# A nanobody against a bacterial diguanylate cyclase

The target, a diguanylate cyclase from Pseudomonadota: MPEAIKQKRMLRLVKSTNAIKSEQKPMIDSEDYYKQVERYAEQIRNTSNADEIIGILDIVLSETRGLRFSDEVFAAQEQVKRAEQKIESLKSELEQLRGLVQTDQMTGAFNRRGLEDIFKREAARADRNAQSLGVILVDLDNFKQINDNFGHQYGDSVLINLVTVAKETLRPSDIVARFGGEEFVILLPDVEMQDALTIIQRIQNNLTKSFSIQSDSKTLPITFSAGVALRSFGEHQNSVLSRADKALYQAKRTGKNRAIPALI

The starting nanobody: QVQLVESGGGLVQAGGSLRLSCGASGTISIFIWMGWYRQASGKQRELVASIIRSGVALYADSVKGRFTISRDNAKNTVYLQMNSLKPEDTAVYYCKALRNLLGGVFDYWGQGTQVTVSS

Folding the sequences together gives this model.
């Protein structure tokens, strides 16, 4: 390939790239272009030299091509900007919808669906790092009695306070989910059984000291029972929750207001 | 930006009373839950009273019968009437509120107000 032809191809490629990079020059205005063409037309009318006419025509062609490249680049950049704005709007909408789908709106805990998603991620992380995942199943003691004696809005206040106290006692990496009406699941990444029992006991103490239902003639203590399981490598959510549930059952049978470690 | 501002703290003699207020700015939405916490020097912060939107209140045993929480939903303001104050009530008192938004329930904290009960 002759060297001159190679250089012309390279210059066309560089001009196309430079036109994209020089997008800051949206100065090729149709009115300015027409004014310039009129000036060239006057120059052509006023000359009898064929070489001058050809030179002016070459300039007009070059400027016309420059205008077309600049317009095409500008239009493409506007389309990209609009697409980026739409993507950001869709991302924001998805985050809002995710929050509605994954959280309990009364307590601010994750809901059952949110727990499923989080458990998958935390279990996979635990397996990759050869770590345990603490799984605690929590059930409020005498919750039906609270609702029956003081009304459902008192029950609601108790649920909100349980989640609030739990979140303030737990680490940022720890997870609280509402699993049922009065049942909660707590996930503790990277803990041993002794750590999990200490954490849940601290939540129990903070709940008990922080509030009780006031009545003119009755005080009903607000406590919970818990079953504590350490997830084994590869163990599915249903399996570890079943072990925690058996321990929770024992906690309720042996006097409530306690946490019991699950058997192996 | 939602901001909670406590007021009404100060020095009081044992057996005296104080009334704390916590007002919200930066929102017109009604909080689903508001509460008062306290933190004594060298101790963990503890919840002492809470109140939900309907006006149902819960109290810690240590303040039951002496403290009364109330709220004004129109002003997004919570109050704590503290009676029969004891030296052990000396603490920084913090206001907390929960707001239900798309994306979840979000909490907000005040900066705290000092309550000192002298013997």
């Amino acid at each position: 390939m002759p060297e001159a032809i190679k250089q012309k191809r390279m210059l066309r490629l560089v001009k196309s790239t430079n036109a994209i990079k020089s997008e800051q020059k949206p100065m090729i205005d149709s009115e300015d272009y027409y004014k310039q063409v009129e000036r060239y037309a006057e120059q052509i009318r006023n000359t009898s030299n064929a070489d001058e006419i050809i030179g002016i025509l070459d300039i007009v062609l070059s400027e016309t091509r420059g205008l077309r490249f600049s317009d095409e680049v500008f239009a493409a950049q506007e389309q990209v900007k609009r697409a980026e704005q739409k993507i950001e709007s869709l991302k924001s909408e998805l985050e809002q919808l995710r929050g509605l789908v994954q959280t309990d709106q009364m307590t601010g805990a994750f809901n059952r669906r949110g727990l499923e998603d989080i458990f998958k991620r935390e279990a996979a992380r635990a397996d990759r790092n050869a770590q345990s995942l603490g799984v605690i199943l929590v059930d409020l003691d005498n919750f039906k009695q609270i609702n029956d004696n003081f009304g459902h809005q008192y029950g609601d206040s108790v649920l909100i306070n349980l989640v609030t106290v739990a979140k303030e006692t737990l680490r940022p990496s720890d997870i609280v989910a509402r699993f049922g009406g009065e049942e909660f699941v707590i996930l503790l990444p990277d803990v041993e059984m002794q750590d999990a029992l200490t954490i849940i006991q601290r939540i129990q103490n903070n709940l008990t000291k922080s509030f009780s239902i006031q009545s003119d003639s009755k005080t009903l203590p607000i406590t919970f029972s818990a079953g504590v399981a350490l997830r084994s490598f590869g163990e599915h959510q249903n399996s570890v929750l079943s072990r925690a549930d058996k321990a929770l059952y024992q906690a309720k049978r042996t006097g409530k207001n306690r946490a019991i470690p699950a058997l192996i | 930006q939602v901001q909670l501002v406590e007021s009404g703290g100060g020095l009081v003699q044992a057996g005296g009373s104080l009334r704390l207020s916590c007002g919200a700015s930066g929102t017109i939405s009604i909080f689903i839950w508001m509460g008062w916490y306290r933190q004594a020097s060298g101790k963990q912060r503890e919840l002492v009273a809470s109140i939900i939107r309907s006006g149902v209140a819960l109290y810690a045993d240590s303040v039951k019968g002496r403290f009364t929480i109330s709220r004004d939903n129109a002003k997004n303001t919570v109050y704590l009437q503290m009676n029969s104050l004891k030296p052990e009530d000396t603490a920084v008192y913090y206001c907390k509120a929960l707001r239900n938004l798309l994306g979840g329930v979000f909490d907000y904290w005040g900066q705290g107000t000092q309550v000192t009960v002298s013997s």

Residues are numbered sequentially along each chain, not by an antibody scheme. All structures and binding effects here are computed predictions, not experimental measurements.

The site centres on a helical stretch of the target from Q153 to E168. The binder's CDR2 lies against one end, binder W33 and S50 hydrogen-bond to target N161 in the middle, and binder K96 forms a salt bridge with target E168 at the other end. On one flank, target residues S210 to Q214 run from a helix into a loop and meet the binder's framework and CDR2. On the other, target residues Q96 to G108 meet CDR3.

## The CDR2 turn and the CDR3 flank

S54->N on this target is a probable impairment, and a large one. Binder S54, in CDR2, hydrogen-bonds to target Q153. Asparagine also makes that bond and adds packing against the same residue, so the contacts do not explain the loss. Serine stays.

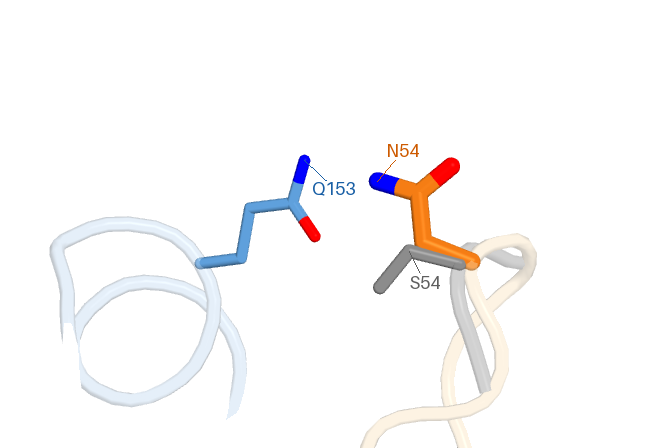
S54->N beside target Q153, with the old side chain in gray, the new one in orange and the target in blue. Throughout, dashed lines are the polar contacts of just the one model drawn; the text follows the consensus of the predictions, so the two can differ.

In silico, G104->D should lower affinity for the target. Binder G104, in CDR3, only grazes target T103 and Q105, and aspartate grazes T103 alone. Nearby, binder L102 trades its packing against target L100 for target L94. Glycine allows backbone shapes that other residues resist, so replacing it may rearrange the loop. The change is dropped.

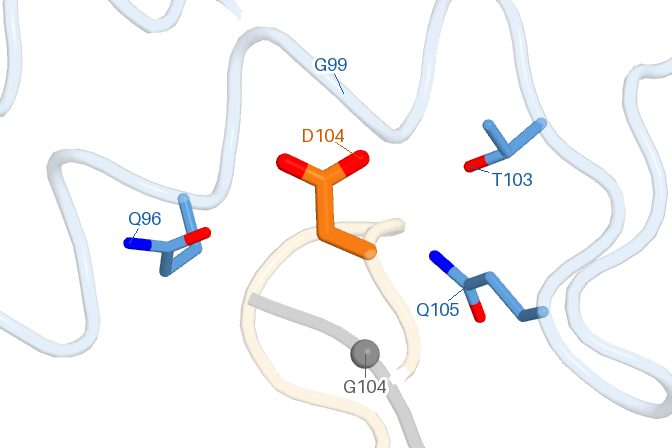
G104->D among target Q96, G99, T103 and Q105.

## The middle of the central helix

In a word, the prediction for I32->L is neutral. Binder I32, in CDR1, lies at the fringe of target Q105 and M106, whereas leucine rests against target I160. The two side chains have the same size and similar hydrophobicity, and the new contact brings no evident benefit. The starting sequence remains the best design so far.

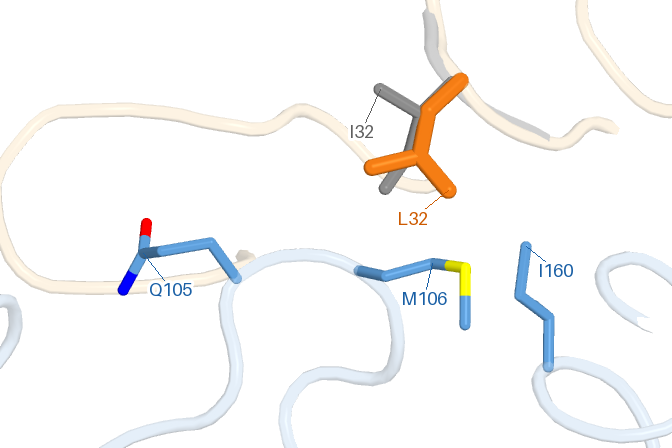
I32->L with target Q105, M106 and I160.

With L98->K, predicted binding goes up. Binder L98, in CDR3, scarcely reaches target I160 and T164, while lysine packs against T164. Lysine carries its charge at the end of a long, flexible hydrocarbon chain, and since no new salt bridge appears, reach is the likelier reason for the gain. K98 is carried forward.

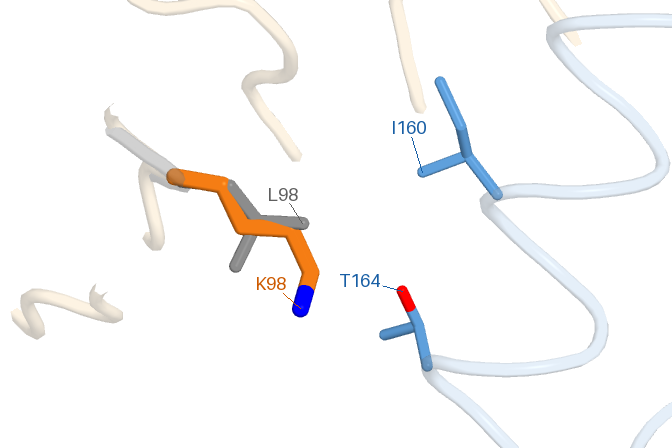
L98->K beside target I160 and T164.

## CDR3 position 104 and the body of CDR2

The sequence containing S50->A/G104->D is predicted to bind far more loosely than the best design so far. Alanine lacks the hydroxyl through which binder S50, in CDR2, can bond to target N161, and aspartate again replaces the glycine near target T103 and Q105. The variant cannot be placed reliably on the target, so its contacts are unknown. G104->D is already unfavorable alone, which leaves the share of S50->A uncertain. Neither is kept.

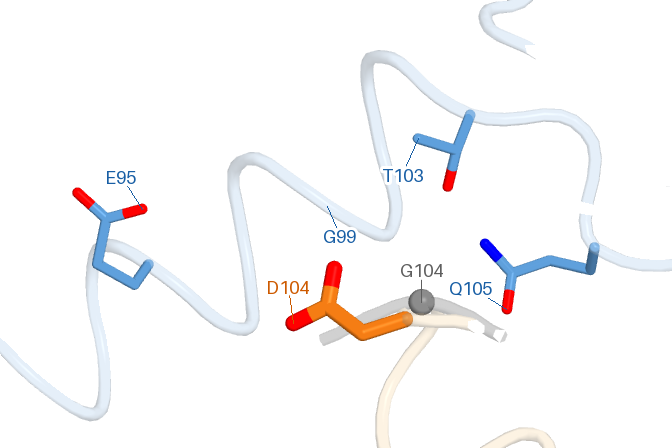
G104->D, with the variant laid onto the earlier design's pose, near target E95, G99, T103 and Q105.

G104->S on this target is a probable impairment, and a severe one. The light contacts of binder position 104 move from target T103 and Q105 to Q96 and G99. Binder K64 gains a hydrogen bond to target T219, and binder N100 to the backbone of target Q105, but binder L102 again leaves target L100. Because a small, neutral side chain also does harm, the loss of glycine seems to matter more than charge. G104 stays.

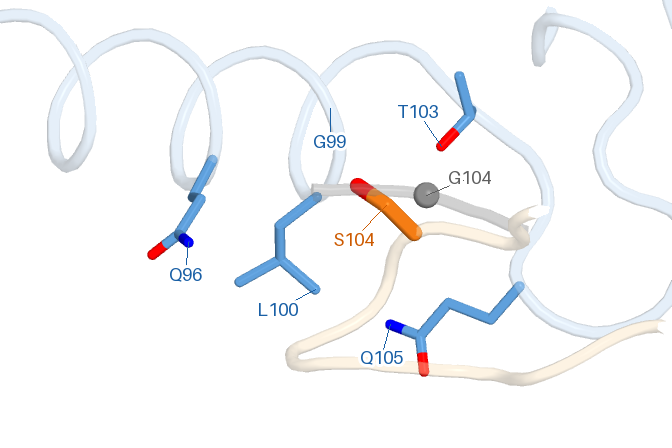
G104->S among target Q96, G99, L100, T103 and Q105.

In silico, L58->V should lower affinity. Binder L58, in CDR2, spans target S157 and V158 on the central helix and the loop residues F211 and I222. The shorter valine retains only F211, and binder I52 loses its packing against target Q153. New CDR3 contacts with target Q105 and L100 apparently do not make up for a poorly filled hydrophobic space. Leucine is retained.

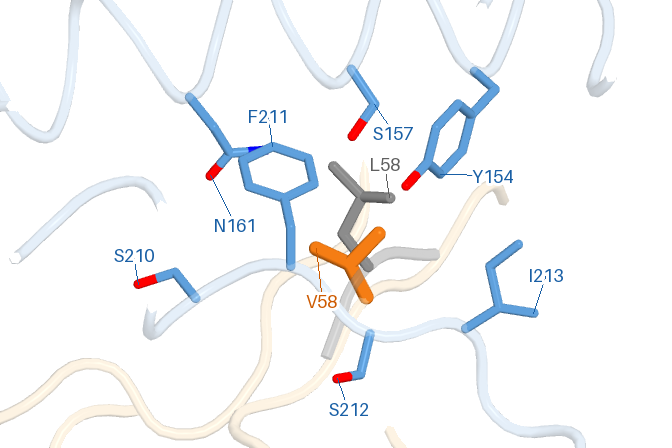
L58->V with target residues including Y154, S157, N161, F211 and I213.

Summed up briefly, the forecast for S50->P/G104->R is much worse. Proline removes the hydroxyl facing target N161 and constrains the binder's backbone, while arginine puts a bulky cation in place of the glycine near target T103 and Q105. No dependable model of the complex emerges, and either change or both could be responsible. Both are discarded.

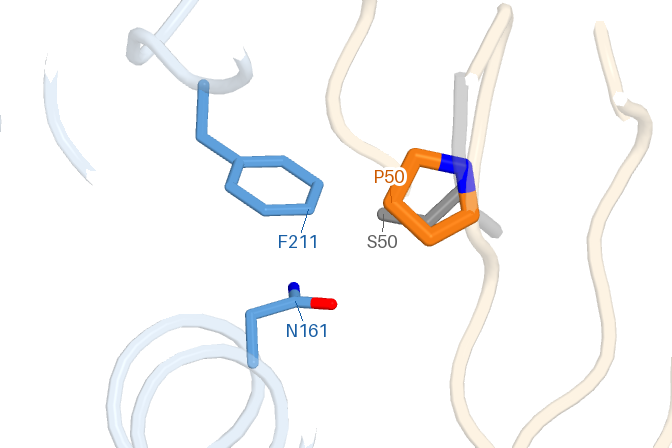
S50->P beside target N161 and F211.

With I52->F, predicted binding goes down sharply. Binder I52, in CDR2, sits against target Q153 and S157. A rigid aromatic ring may be too large for this close approach to the helix, although the variant gives no trustworthy arrangement in which to check that. Isoleucine stays.

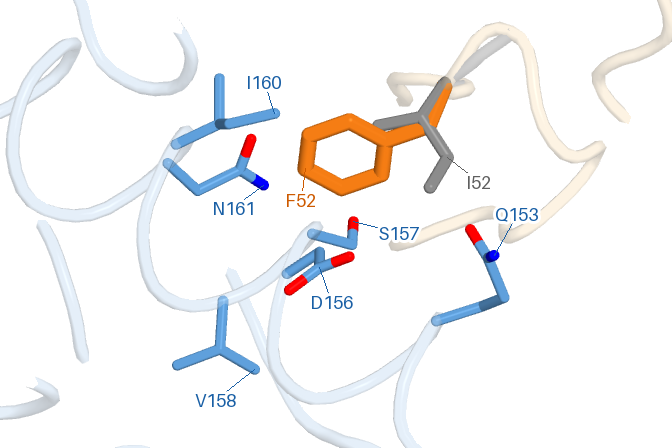
I52->F, laid onto the earlier design's pose, with target Q153, D156, S157, V158, I160 and N161.

## CDR2 between the helix and the target's Q214 loop

The sequence containing S54->Q/Y59->I is predicted to bind more tightly. At binder position 54, the hydrogen bond to target Q153 gives way to packing. Binder Y59 only skims target S210 to S212, whereas I59 forms a backbone-to-backbone hydrogen bond with S212 and lies against Q214. Binder L58 and K64 also gain contacts with target I213, and binder N100 bonds to the backbone of target Q105.

Isoleucine favors an extended backbone, which may help this strand pair with the target loop. Neither change is tested alone, however, so the credit belongs to the pair. Both join K98 in the best design so far.

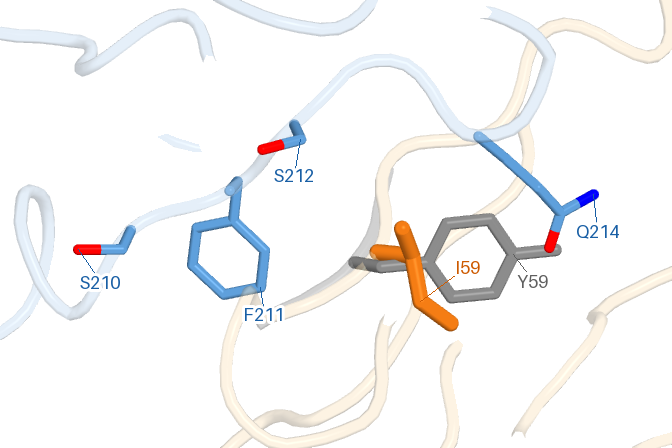
Y59->I alongside target S210, F211, S212 and Q214.

L58->W on this target is probably a major impairment. Binder L58 is by now surrounded by target Y154, S157, V158, N161, F211, I213 and I222. With tryptophan, no binding geometry can be assigned with confidence. Taken with the valine result, this suggests a space that valine underfills and tryptophan overfills. L58 is kept.

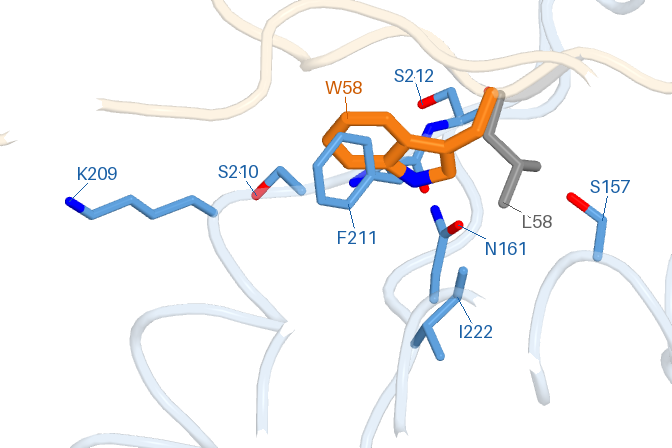
L58->W, laid onto the earlier design's pose, among target residues including S157, N161, F211 and I222.

In silico, V56->G should raise affinity for the target. Binder V56 packs against target Q153 and Y154. Glycine gives up that packing, and binder Q54 also comes away from target Q153, but the backbone at position 56 now hydrogen-bonds to target S157. Added backbone freedom may let CDR2 settle with less strain, outweighing the lost surface. G56 is carried forward.

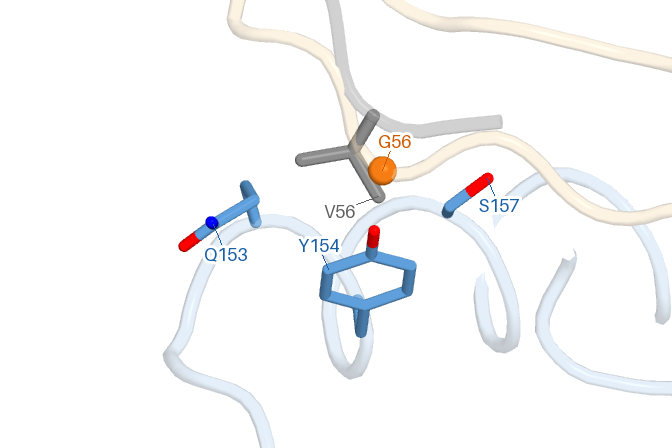
V56->G beside target Q153, Y154 and S157.

In a word, the prediction for G56->V/A57->P is worse. Valine restores packing against target Q153 and Y154 and keeps the bond to S157, so that bond does not require glycine. Binder A57 packs and pairs its backbone with target Q214, while proline, which has no amide hydrogen to donate, merely brushes target Y154. Binder I59 loses its hold on target S212 and Q214, and binder L58 on target I213.

Contacts gained elsewhere, including a backbone bond between binder D61 and target S210, do not compensate. Disrupted pairing with the loop is a plausible cause, but the variant also reverses a favorable change, so proline cannot take all the blame. G56 and A57 stay.

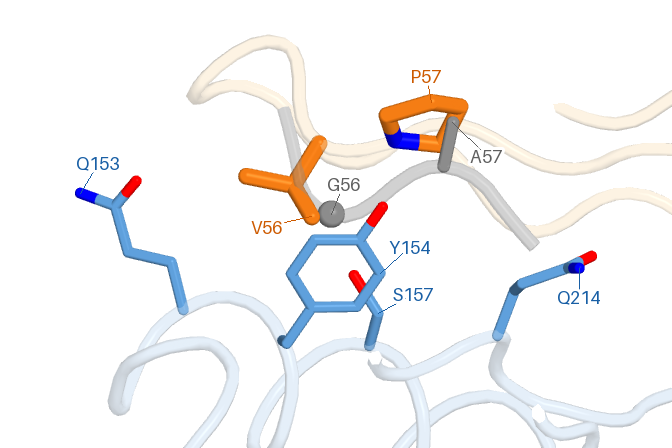
G56->V/A57->P with target Q153, Y154, S157 and Q214.

## Around target Q105, Q153 and N161

With L101->M, predicted binding stays about where it is. At this CDR3 position, leucine and methionine alike make only glancing contact with target Q105, so the exchange probably alters little at the interface. The best design so far keeps leucine.

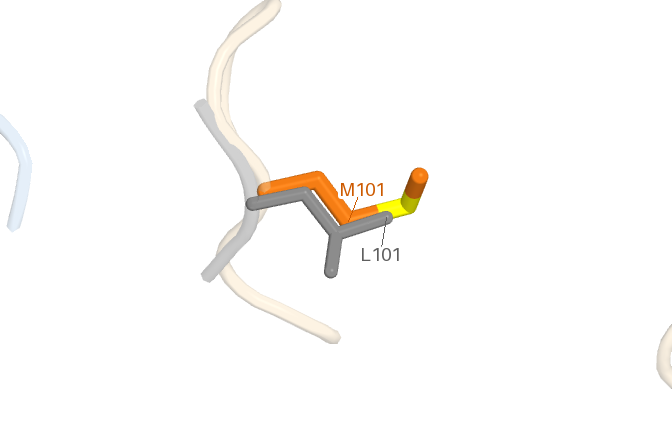
L101->M, with no target residue close enough to be drawn.

The sequence containing G55->S is expected to bind much more loosely. Both residues lie just within reach of target Q153, and the contacts offer no explanation. The binder's CDR2 turn may need a backbone conformation that glycine adopts more easily. G55 is retained.

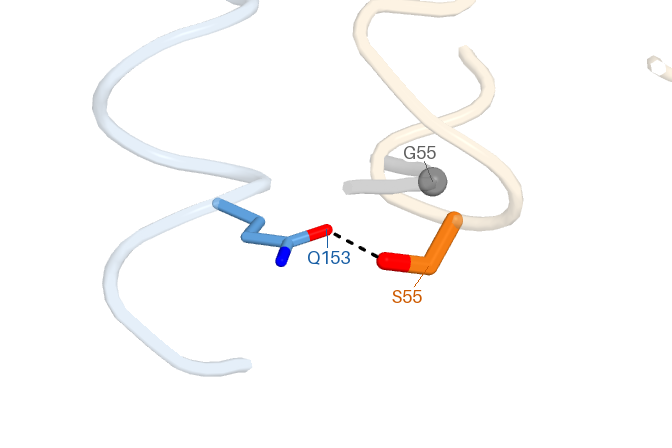
G55->S near target Q153.

S50->D/N100->R on this target is a probable impairment, again a large one. Aspartate brings a charge to where binder S50 bonds with target N161, which could be costly if it is buried. Arginine replaces binder N100, which packs against target Q105 and bonds to its backbone. The modelled complex is too uncertain to show new contacts, and the two effects cannot be separated. Neither change is adopted.

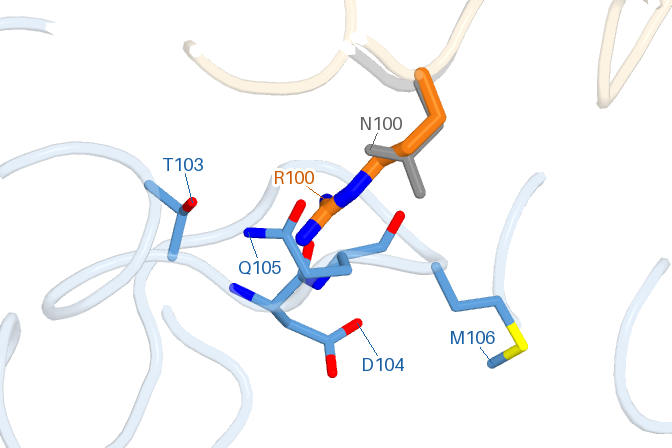
N100->R, with the variant laid onto the earlier design's pose, near target T103, D104, Q105 and M106.

## The interface as a whole

The best design overall carries S54->Q/V56->G/Y59->I/L98->K and is predicted to bind far better than the starting nanobody.

Its sequence: QVQLVESGGGLVQAGGSLRLSCGASGTISIFIWMGWYRQASGKQRELVASIIRQGGALIADSVKGRFTISRDNAKNTVYLQMNSLKPEDTAVYYCKAKRNLLGGVFDYWGQGTQVTVSS

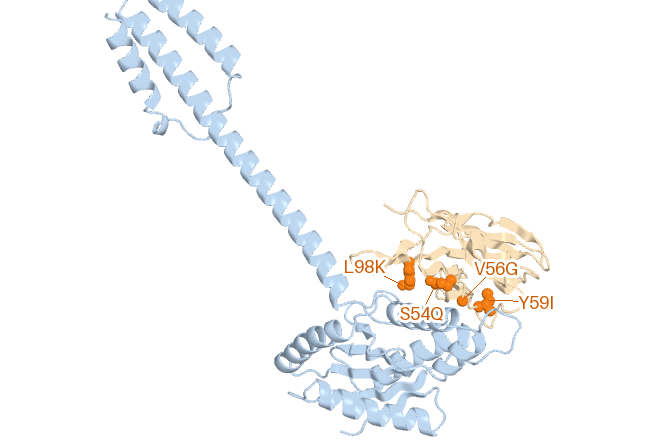
The final complex, with the target in pale blue, the binder in pale orange and the side chains that differ from the start as orange spheres.

Along the central helix, the predictions favor a binder that combines close packing with well-placed polar groups. Binder W33 covers target I160 and T164 and joins S50 in bonding to target N161, while binder Y37 and K96 engage target E168. Of these, only S50 is varied, always alongside another change and always unfavorably, so a small hydroxyl side chain is the cautious choice there. Binder position 52 does better with isoleucine than with phenylalanine, and position 98 with the long reach of lysine than with leucine.

Toward the target's S210 to Q214 segment, the predictions favor a medium-sized hydrophobic side chain, leucine, at binder position 58, with backbone pairing through A57, I59 and A60. Glycine is preferred at binder position 56, and Q54 and I59 are supported as a pair. On the other flank, binder N100 holds target Q105, and binder L102 rests against target Q96 and L100.

The predictions argue against replacing binder G55 or G104, against making position 58 smaller or much larger, and against asparagine at position 54. More tentatively, they discourage proline at binder positions 50 and 57 and a charge at 50. They favor a binder that fills the space between helix and loop without crowding it and keeps its loop glycines, even those that hardly meet the target.